The site on this bacterial DUF2442 domain-containing protein mixes aromatic rings and prolines with charged and polar side chains, many of them on loops. A binder has to cover the oily patches while leaving nearby polar groups either a partner or access to water.

The target sequence is: MPDVTGVECLENHRLALTFEDGARRELDVTELVPFDGVFAPLRNQDYFRSVRVNSDIGTIVWPNGADFCPDVLYERSRPMGAAHAQTAGGAAARP

The starting design, an 88-residue minibinder, is: SEAARAERLARMSPEELRKERVAEEVARILVENEIEIPVDVFDVIDLLLEGKEPEAVFREVAPDLEDERAIEEARKIIEIARRVVEAN

Predicted starting complex, target first:
Amino acid sequence: MPDVTGVECLENHRLALTFEDGARRELDVTELVPFDGVFAPLRNQDYFRSVRVNSDIGTIVWPNGADFCPDVLYERSRPMGAAHAQTAGGAAARP
Amino acid sequence: SEAARAERLARMSPEELRKERVAEEVARILVENEIEIPVDVFDVIDLLLEGKEPEAVFREVAPDLEDERAIEEARKIIEIARRVVEAN
Repeated sequence: MPDVTGVECLENHRLALTFEDGARRELDVTELVPFDGVFAPLRNQDYFRSVRVNSDIGTIVWPNGADFCPDVLYERSRPMGAAHAQTAGGAAARP
Repeated sequence: SEAARAERLARMSPEELRKERVAEEVARILVENEIEIPVDVFDVIDLLLEGKEPEAVFREVAPDLEDERAIEEARKIIEIARRVVEAN
């Protein structure tokens, strides 16, 4: 199963994911888990938008350690349209 | 799940556990107090754990912030995280 290499926040609790095989997919995190326990902070939109990719484990994480298995992210997401096929790359990407 | 998280935590080094405790407590405080998050919380915590002073942390995570309210929120986040790091 491919690792996650990119994440972008869409509206509400939706994410656009890029996988290492080049797939671009979207999902709604509210459909994956109830927002309780370690996921309870996701109810807050600013906190939700703090998500980043952790390349060491190949998936998305939030600051408190909440994450998802990349297999689940791939299986539960849907293909995105071609509008997200272009990404800026290079050595000067995000810090 | 709670069970999967507990197994992951049981395998972590003391330093990884400390980071997890700090991150979890910081997240709770930020959300409970409805603090806006104009900076990367991962970076704030990492830099403080590296021993960086709060002002150096601010300059690194918020170099382009100009809005006075966002600056205030960023400084609150750094101070909250500093206290949590010191307590753990």

All structures and outcomes here come from a structural model, so they are plausible predictions that no experiment has checked. Each trial mutates the parent, meaning the best design up to that point.

## Trial 1: position 42

Binder phenylalanine 42, in helix 3, changes to arginine. Its ring lies against target Arg52, Val61, Trp62 and Pro63. The mutation is predicted to weaken binding, and the model cannot place the variant reliably. Losing the ring and bringing positive charge near Arg52 probably both hurt.

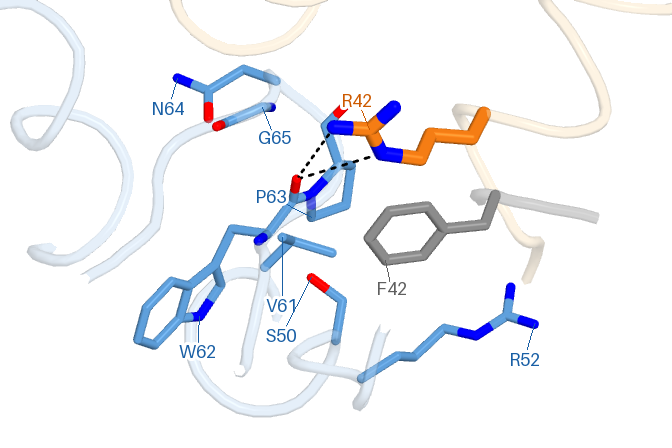
Phenylalanine 42 to arginine near target Arg52, Val61, Trp62 and Pro63, with the old side chain gray, the new one orange and target residues blue. In every panel, a dashed line is a polar contact in that particular model; some don't hold up in repeat predictions, and the text doesn't count them.

## Trial 2: position 43

Binder aspartate 43, which forms a salt bridge with target Arg52, becomes asparagine. Predicted affinity is lower, and the binding mode is uncertain. Asparagine has nearly the same shape but is neutral, which suggests that the charge matters.

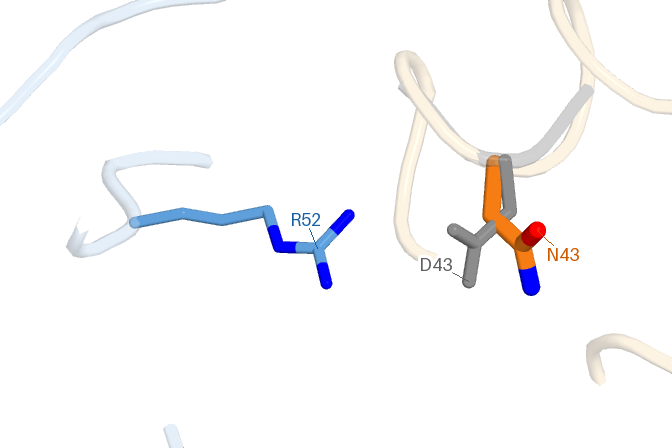
Aspartate 43 to asparagine beside target Arg52.

## Trial 3: positions 20, 37 and 43

This trial combines binder glutamate 20 to proline, isoleucine 37 to lysine and aspartate 43 to glutamate. Glu20 grazes target Asn64 and Gly65, Ile37 rests on Asp46 and Tyr47, and Asp43 pairs with Arg52. The variant scores below the parent and has no dependable placement. Proline could disturb helix 2, lysine adds charge at a hydrophobic contact, and glutamate lengthens a salt-bridge partner, but their effects cannot be separated.

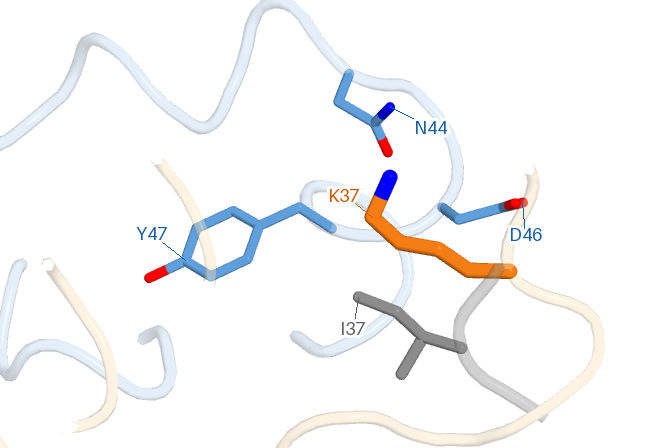
Isoleucine 37 to lysine near target Asn44, Asp46 and Tyr47.

## Trial 4: position 41

Binder valine 41, in helix 3 and touching target Pro63, becomes leucine. This is predicted to strengthen binding. Leu41 keeps Pro63 and also reaches Tyr47, while binder Glu20 settles against target Gly65. The longer side chain likely fills space between the two rings. This variant becomes the parent.

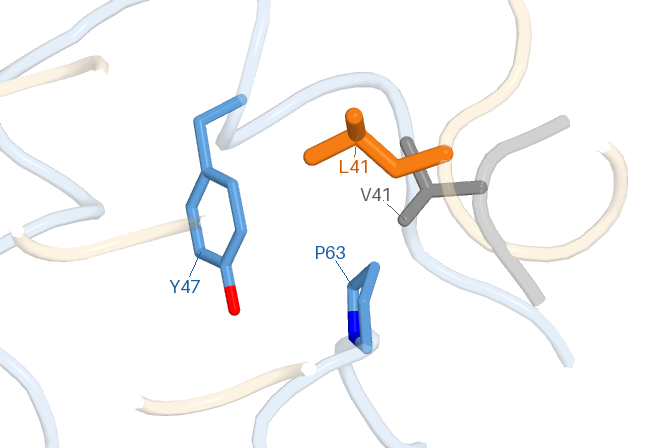
Valine 41 to leucine with target Tyr47 and Pro63.

## Trial 5: position 37

Binder isoleucine 37 changes to arginine. This loop residue leans on target Asp46 and Tyr47, and its backbone hydrogen-bonds to Asp46. Predicted affinity is much lower, and the model finds no convincing complex. Although Asp46 offers an opposite charge, compact hydrophobic contact with Tyr47 seems more valuable.

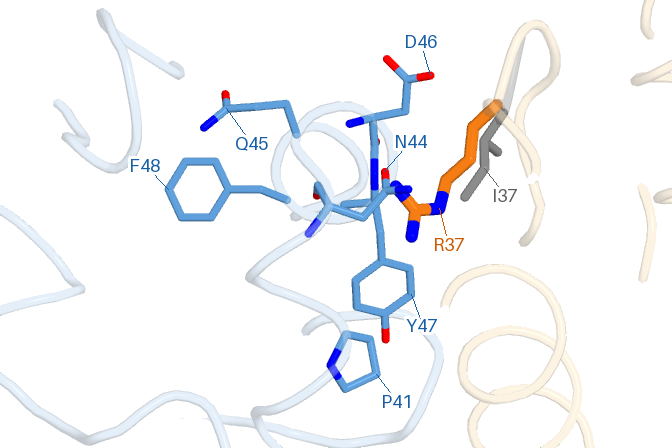
Isoleucine 37 to arginine, overlaid on the parent's pose, near target Asp46 and Tyr47.

## Trial 6: position 1

Binder serine 1, which has no consistent contact with the target, becomes proline. Predicted affinity is essentially unchanged. Pro1 also makes no lasting contact, which may explain the indifference, and binder Glu20 loses touch with target Gly65. The parent keeps serine.

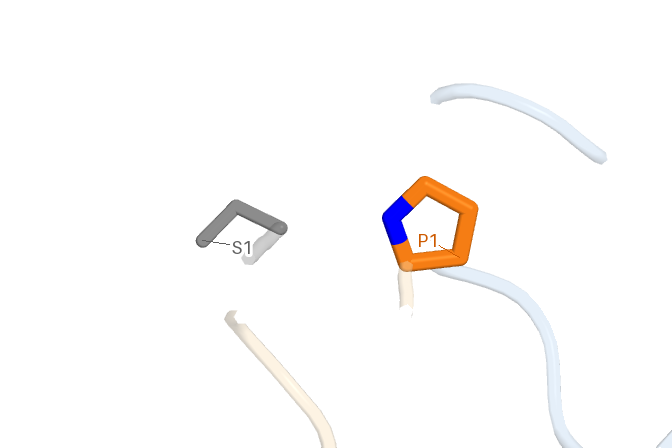
Serine 1 to proline, with the parent overlaid on the new pose and no target residue close enough to draw.

## Trial 7: positions 20, 27 and 36

The binder mutations are glutamate 20 to glutamine, alanine 27 to leucine and glutamate 36 to asparagine. Glu20 touches target Gly65, Ala27 sits against Pro41 and Tyr47, and Glu36 lies near the similarly charged Asp46. Together they are predicted to diminish binding sharply, leaving the binder's position unresolved. Leucine may crowd a space that fits alanine, though this trial does not isolate it.

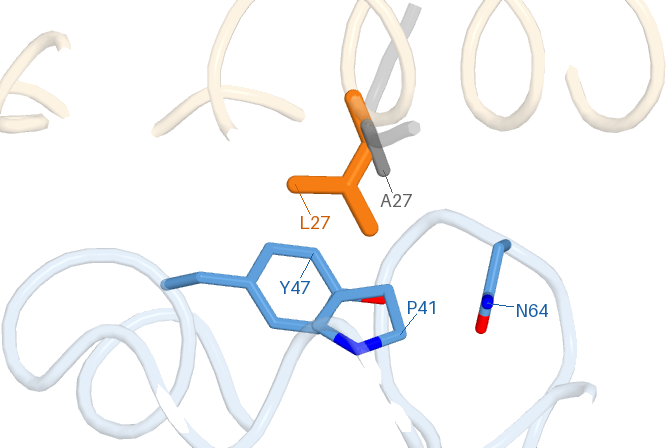
Alanine 27 to leucine near target Pro41, Tyr47 and Asn64.

## Trial 8: position 42

Binder phenylalanine 42, nestled against target Arg52, Val61, Trp62 and Pro63, becomes isoleucine. The variant scores far below the parent, with no trustworthy pose. Hydrophobicity alone is apparently insufficient. Taken with the arginine result, this suggests a need for a broad aromatic face.

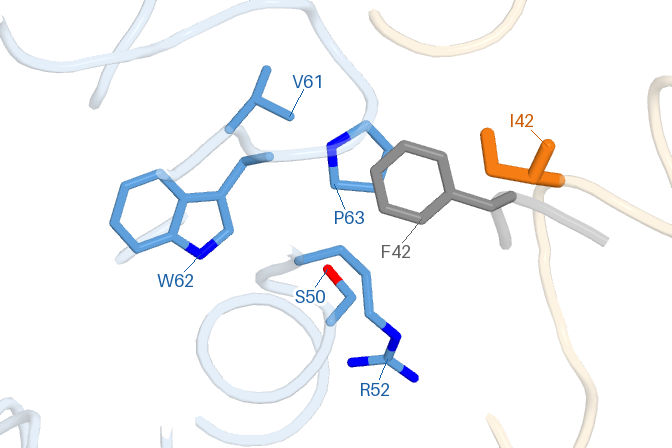
Phenylalanine 42 to isoleucine near target Arg52, Val61, Trp62 and Pro63.

## Trial 9: positions 8, 37 and 41

Binder arginine 8 to glutamate accompanies isoleucine 37 to valine and leucine 41 to alanine. Arg8 forms a salt bridge with target Asp67, Ile37 contacts Asp46 and Tyr47, and Leu41 spans Tyr47 and Pro63. The combination is predicted to weaken binding greatly, and its geometry is unclear. Two side chains around Tyr47 shrink while a charge reverses, and any of these could contribute.

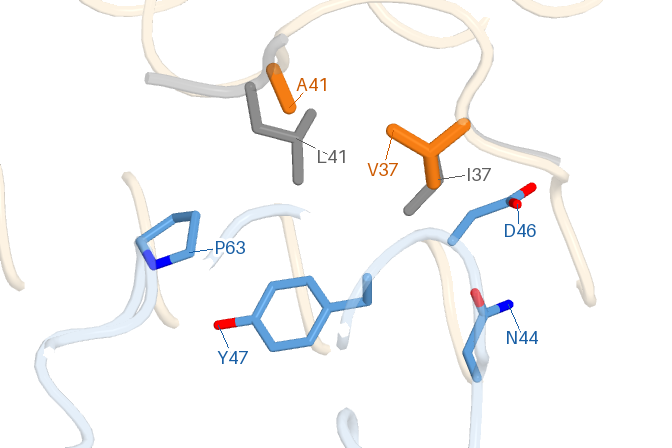
Isoleucine 37 to valine and leucine 41 to alanine, overlaid on the parent's pose, near target Asp46, Tyr47 and Pro63.

## Trial 10: position 31

Binder valine 31, in helix 2 against target Pro41 and Asn44, becomes leucine. Predicted affinity is higher. Leu31 keeps Asn44 and exchanges Pro41 for target Ala40 and Arg43. Elsewhere, binder Glu20 touches target Asn64, Glu24 hydrogen-bonds to it, and the binder's Ile35 backbone hydrogen-bonds to Asn44. Leucine's reach and greater helix preference may help seat the whole helix. Leu31 is carried forward.

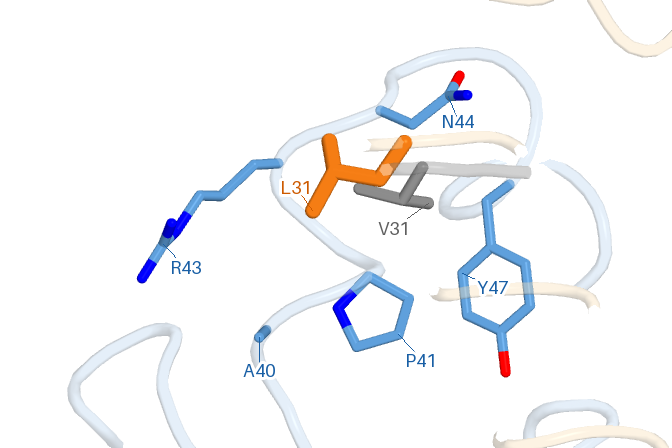
Valine 31 to leucine near target Ala40, Pro41, Arg43 and Asn44.

## Trial 11: position 40

Binder aspartate 40, a loop residue salt-bridged to target Arg52, becomes leucine. This is predicted to diminish binding severely, and no reliable arrangement emerges. Leucine cannot pair with arginine, so Arg52 appears to need Asp40 as well as Asp43. Aspartate may also stabilize the start of helix 3.

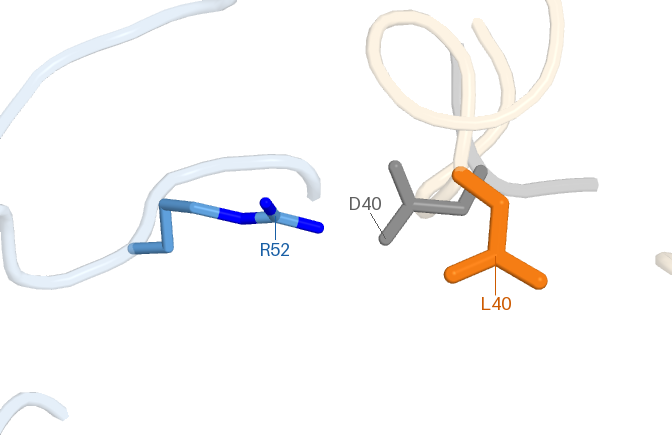
Aspartate 40 to leucine, overlaid on the parent's pose, beside target Arg52.

## Trial 12: position 41

Binder leucine 41, in contact with target Tyr47 and Pro63, changes to isoleucine. Predicted affinity is far lower, and the pose is in doubt. These residues are isomers, so shape is the likely cause. Isoleucine, like the original valine, branches next to the backbone and may fit this helical position poorly.

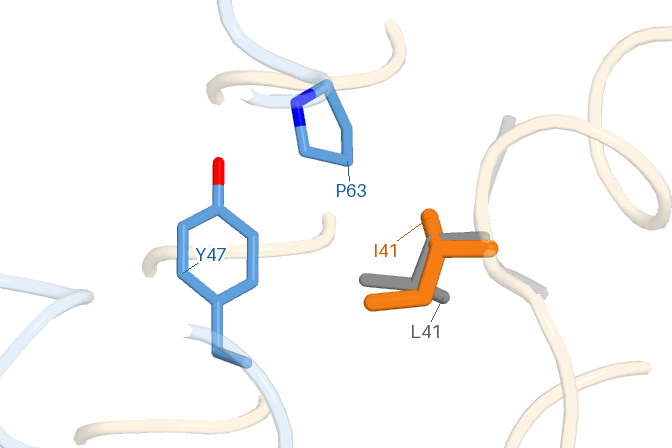
Leucine 41 to isoleucine with target Tyr47 and Pro63.

## Trial 13: position 24

Binder glutamate 24, which touches and hydrogen-bonds to target Asn64 from helix 2, becomes aspartate. The variant scores above the parent. Asp24 makes the same contacts, so they do not explain the gain, though a shorter side chain may give up less flexibility on binding. The new parent carries Asp24.

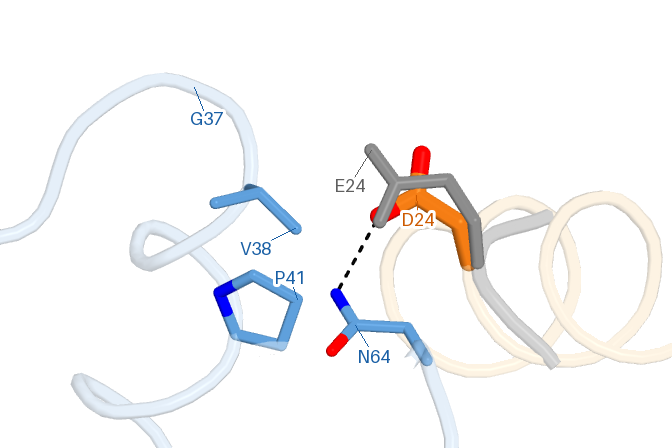
Glutamate 24 to aspartate near target Gly37, Val38, Pro41 and Asn64.

## Trial 14: positions 27, 31 and 41

This variant takes binder alanine 27 to glycine, leucine 31 to threonine and leucine 41 to phenylalanine. Ala27 meets target Pro41 and Tyr47, Leu31 meets Arg43 and Asn44, and Leu41 meets Tyr47 and Pro63. The set is predicted to weaken binding markedly, and the binder cannot be positioned with confidence. Glycine and threonine may loosen helix 2, and phenylalanine may be too bulky, but none can be singled out.

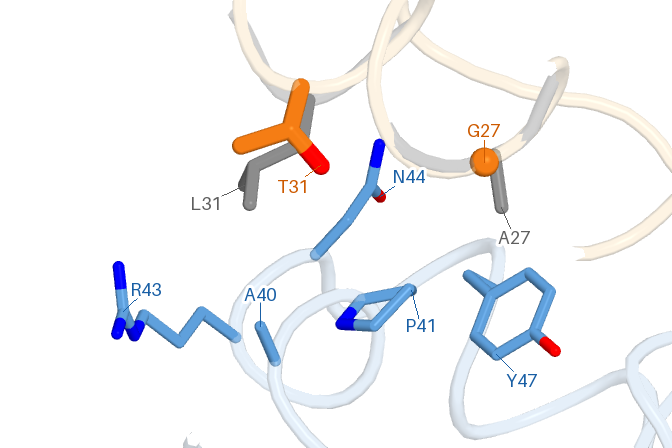
Leucine 31 to threonine and alanine 27 to glycine, overlaid on the parent's pose, near target Pro41, Arg43, Asn44 and Tyr47.

## Trial 15: position 8

Binder arginine 8, in helix 1 and paired with target Asp67, becomes isoleucine. The variant scores about level with the parent. Ile8 lies against target Ile57, so a hydrophobic contact may offset the lost salt bridge. Arg8 stays.

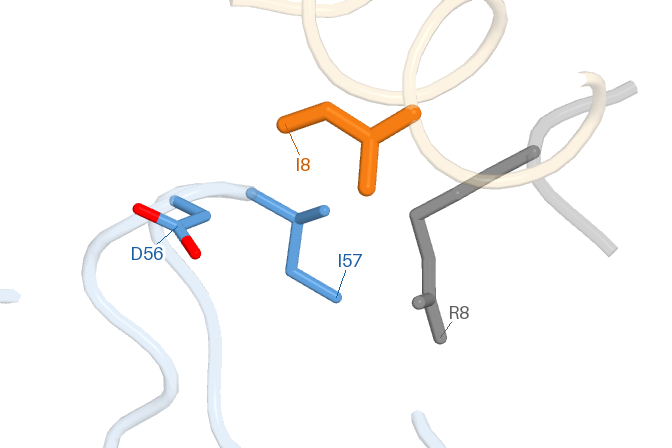
Arginine 8 to isoleucine, with the parent overlaid on the new pose, near target Asp56 and Ile57.

## Trial 16: position 23

Binder alanine 23, in helix 2 against target Pro63 and Asn64, becomes valine. Predicted affinity is much lower. Val23 touches the same residues, leaving the cause unclear. Its extra bulk may strain a close fit, and valine is also less comfortable in a helix.

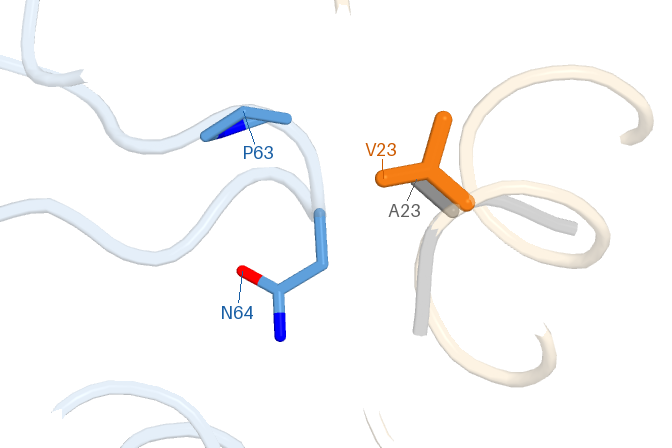
Alanine 23 to valine beside target Pro63 and Asn64.

## Trial 17: positions 5, 36 and 42

The binder mutations are arginine 5 to tyrosine, glutamate 36 to arginine and phenylalanine 42 to tyrosine. Arg5 only brushes target Val38, Gly65 and Ala66, Glu36 is near the negative Asp46, and Phe42 lies against Arg52, Val61, Trp62 and Pro63. Together they are predicted to boost binding.

Tyr5 spreads over target Ile57, Thr59, Asp67, Cys69 and Pro70, and hydrogen-bonds to Asp67. Arg36 hardly contacts Asp46 but removes the like-charge pairing. Tyr42 retains Arg52, Trp62 and Pro63 and hydrogen-bonds to the Val61 backbone. Along helix 1, binder Arg8 now touches target Ile57 and Glu2 comes near the similarly charged Asp71, while the binder's Ser1 backbone hydrogen-bonds to target Asp3. Each mutation could plausibly help, but none is tested alone. All three are kept.

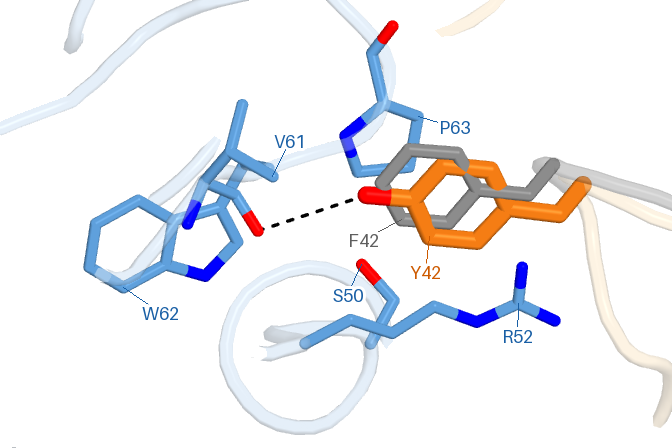
Phenylalanine 42 to tyrosine near target Arg52, Val61, Trp62 and Pro63.

## The resulting design

The trial 17 variant is the best overall. It scores far above the starting design, has a confidently modelled interface, and carries the new residues Tyr5, Asp24, Leu31, Arg36, Leu41 and Tyr42.

Its sequence is: SEAAYAERLARMSPEELRKERVADEVARILLENEIRIPVDLYDVIDLLLEGKEPEAVFREVAPDLEDERAIEEARKIIEIARRVVEAN

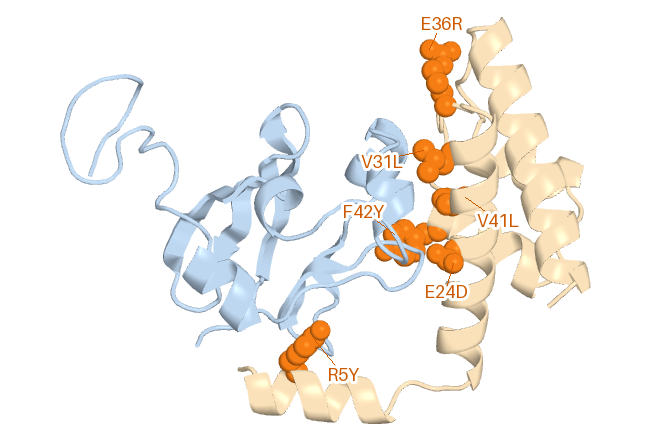
The final complex, with the target pale blue, the binder pale orange and side chains that differ from the start as orange spheres.

## What this target wants

The predictions favor a close-fitting hydrophobic center around target Tyr47 and Pro63. On the binder, that means isoleucine at 37, leucine at 41 and an aromatic ring at 42, with another leucine at 31 reaching target Arg43 and Asn44. Binder position 23 favors a small alanine. Ala27 also seems worth keeping, although it is only varied alongside other mutations.

Around this center, the model favors aspartates at binder positions 40 and 43 for target Arg52, and aspartate at 24 for target Asn64. Tyrosines at 5 and 42 and arginine at 36 are supported as a group. Binder positions 1 and 8 tolerate the single mutations tried there.

The predictions argue against neutralizing either partner of target Arg52, placing arginine at binder position 37 or 42, and using side chains that branch next to the backbone at 23, 41 or 42. At this site, shape appears to matter as much as hydrophobicity.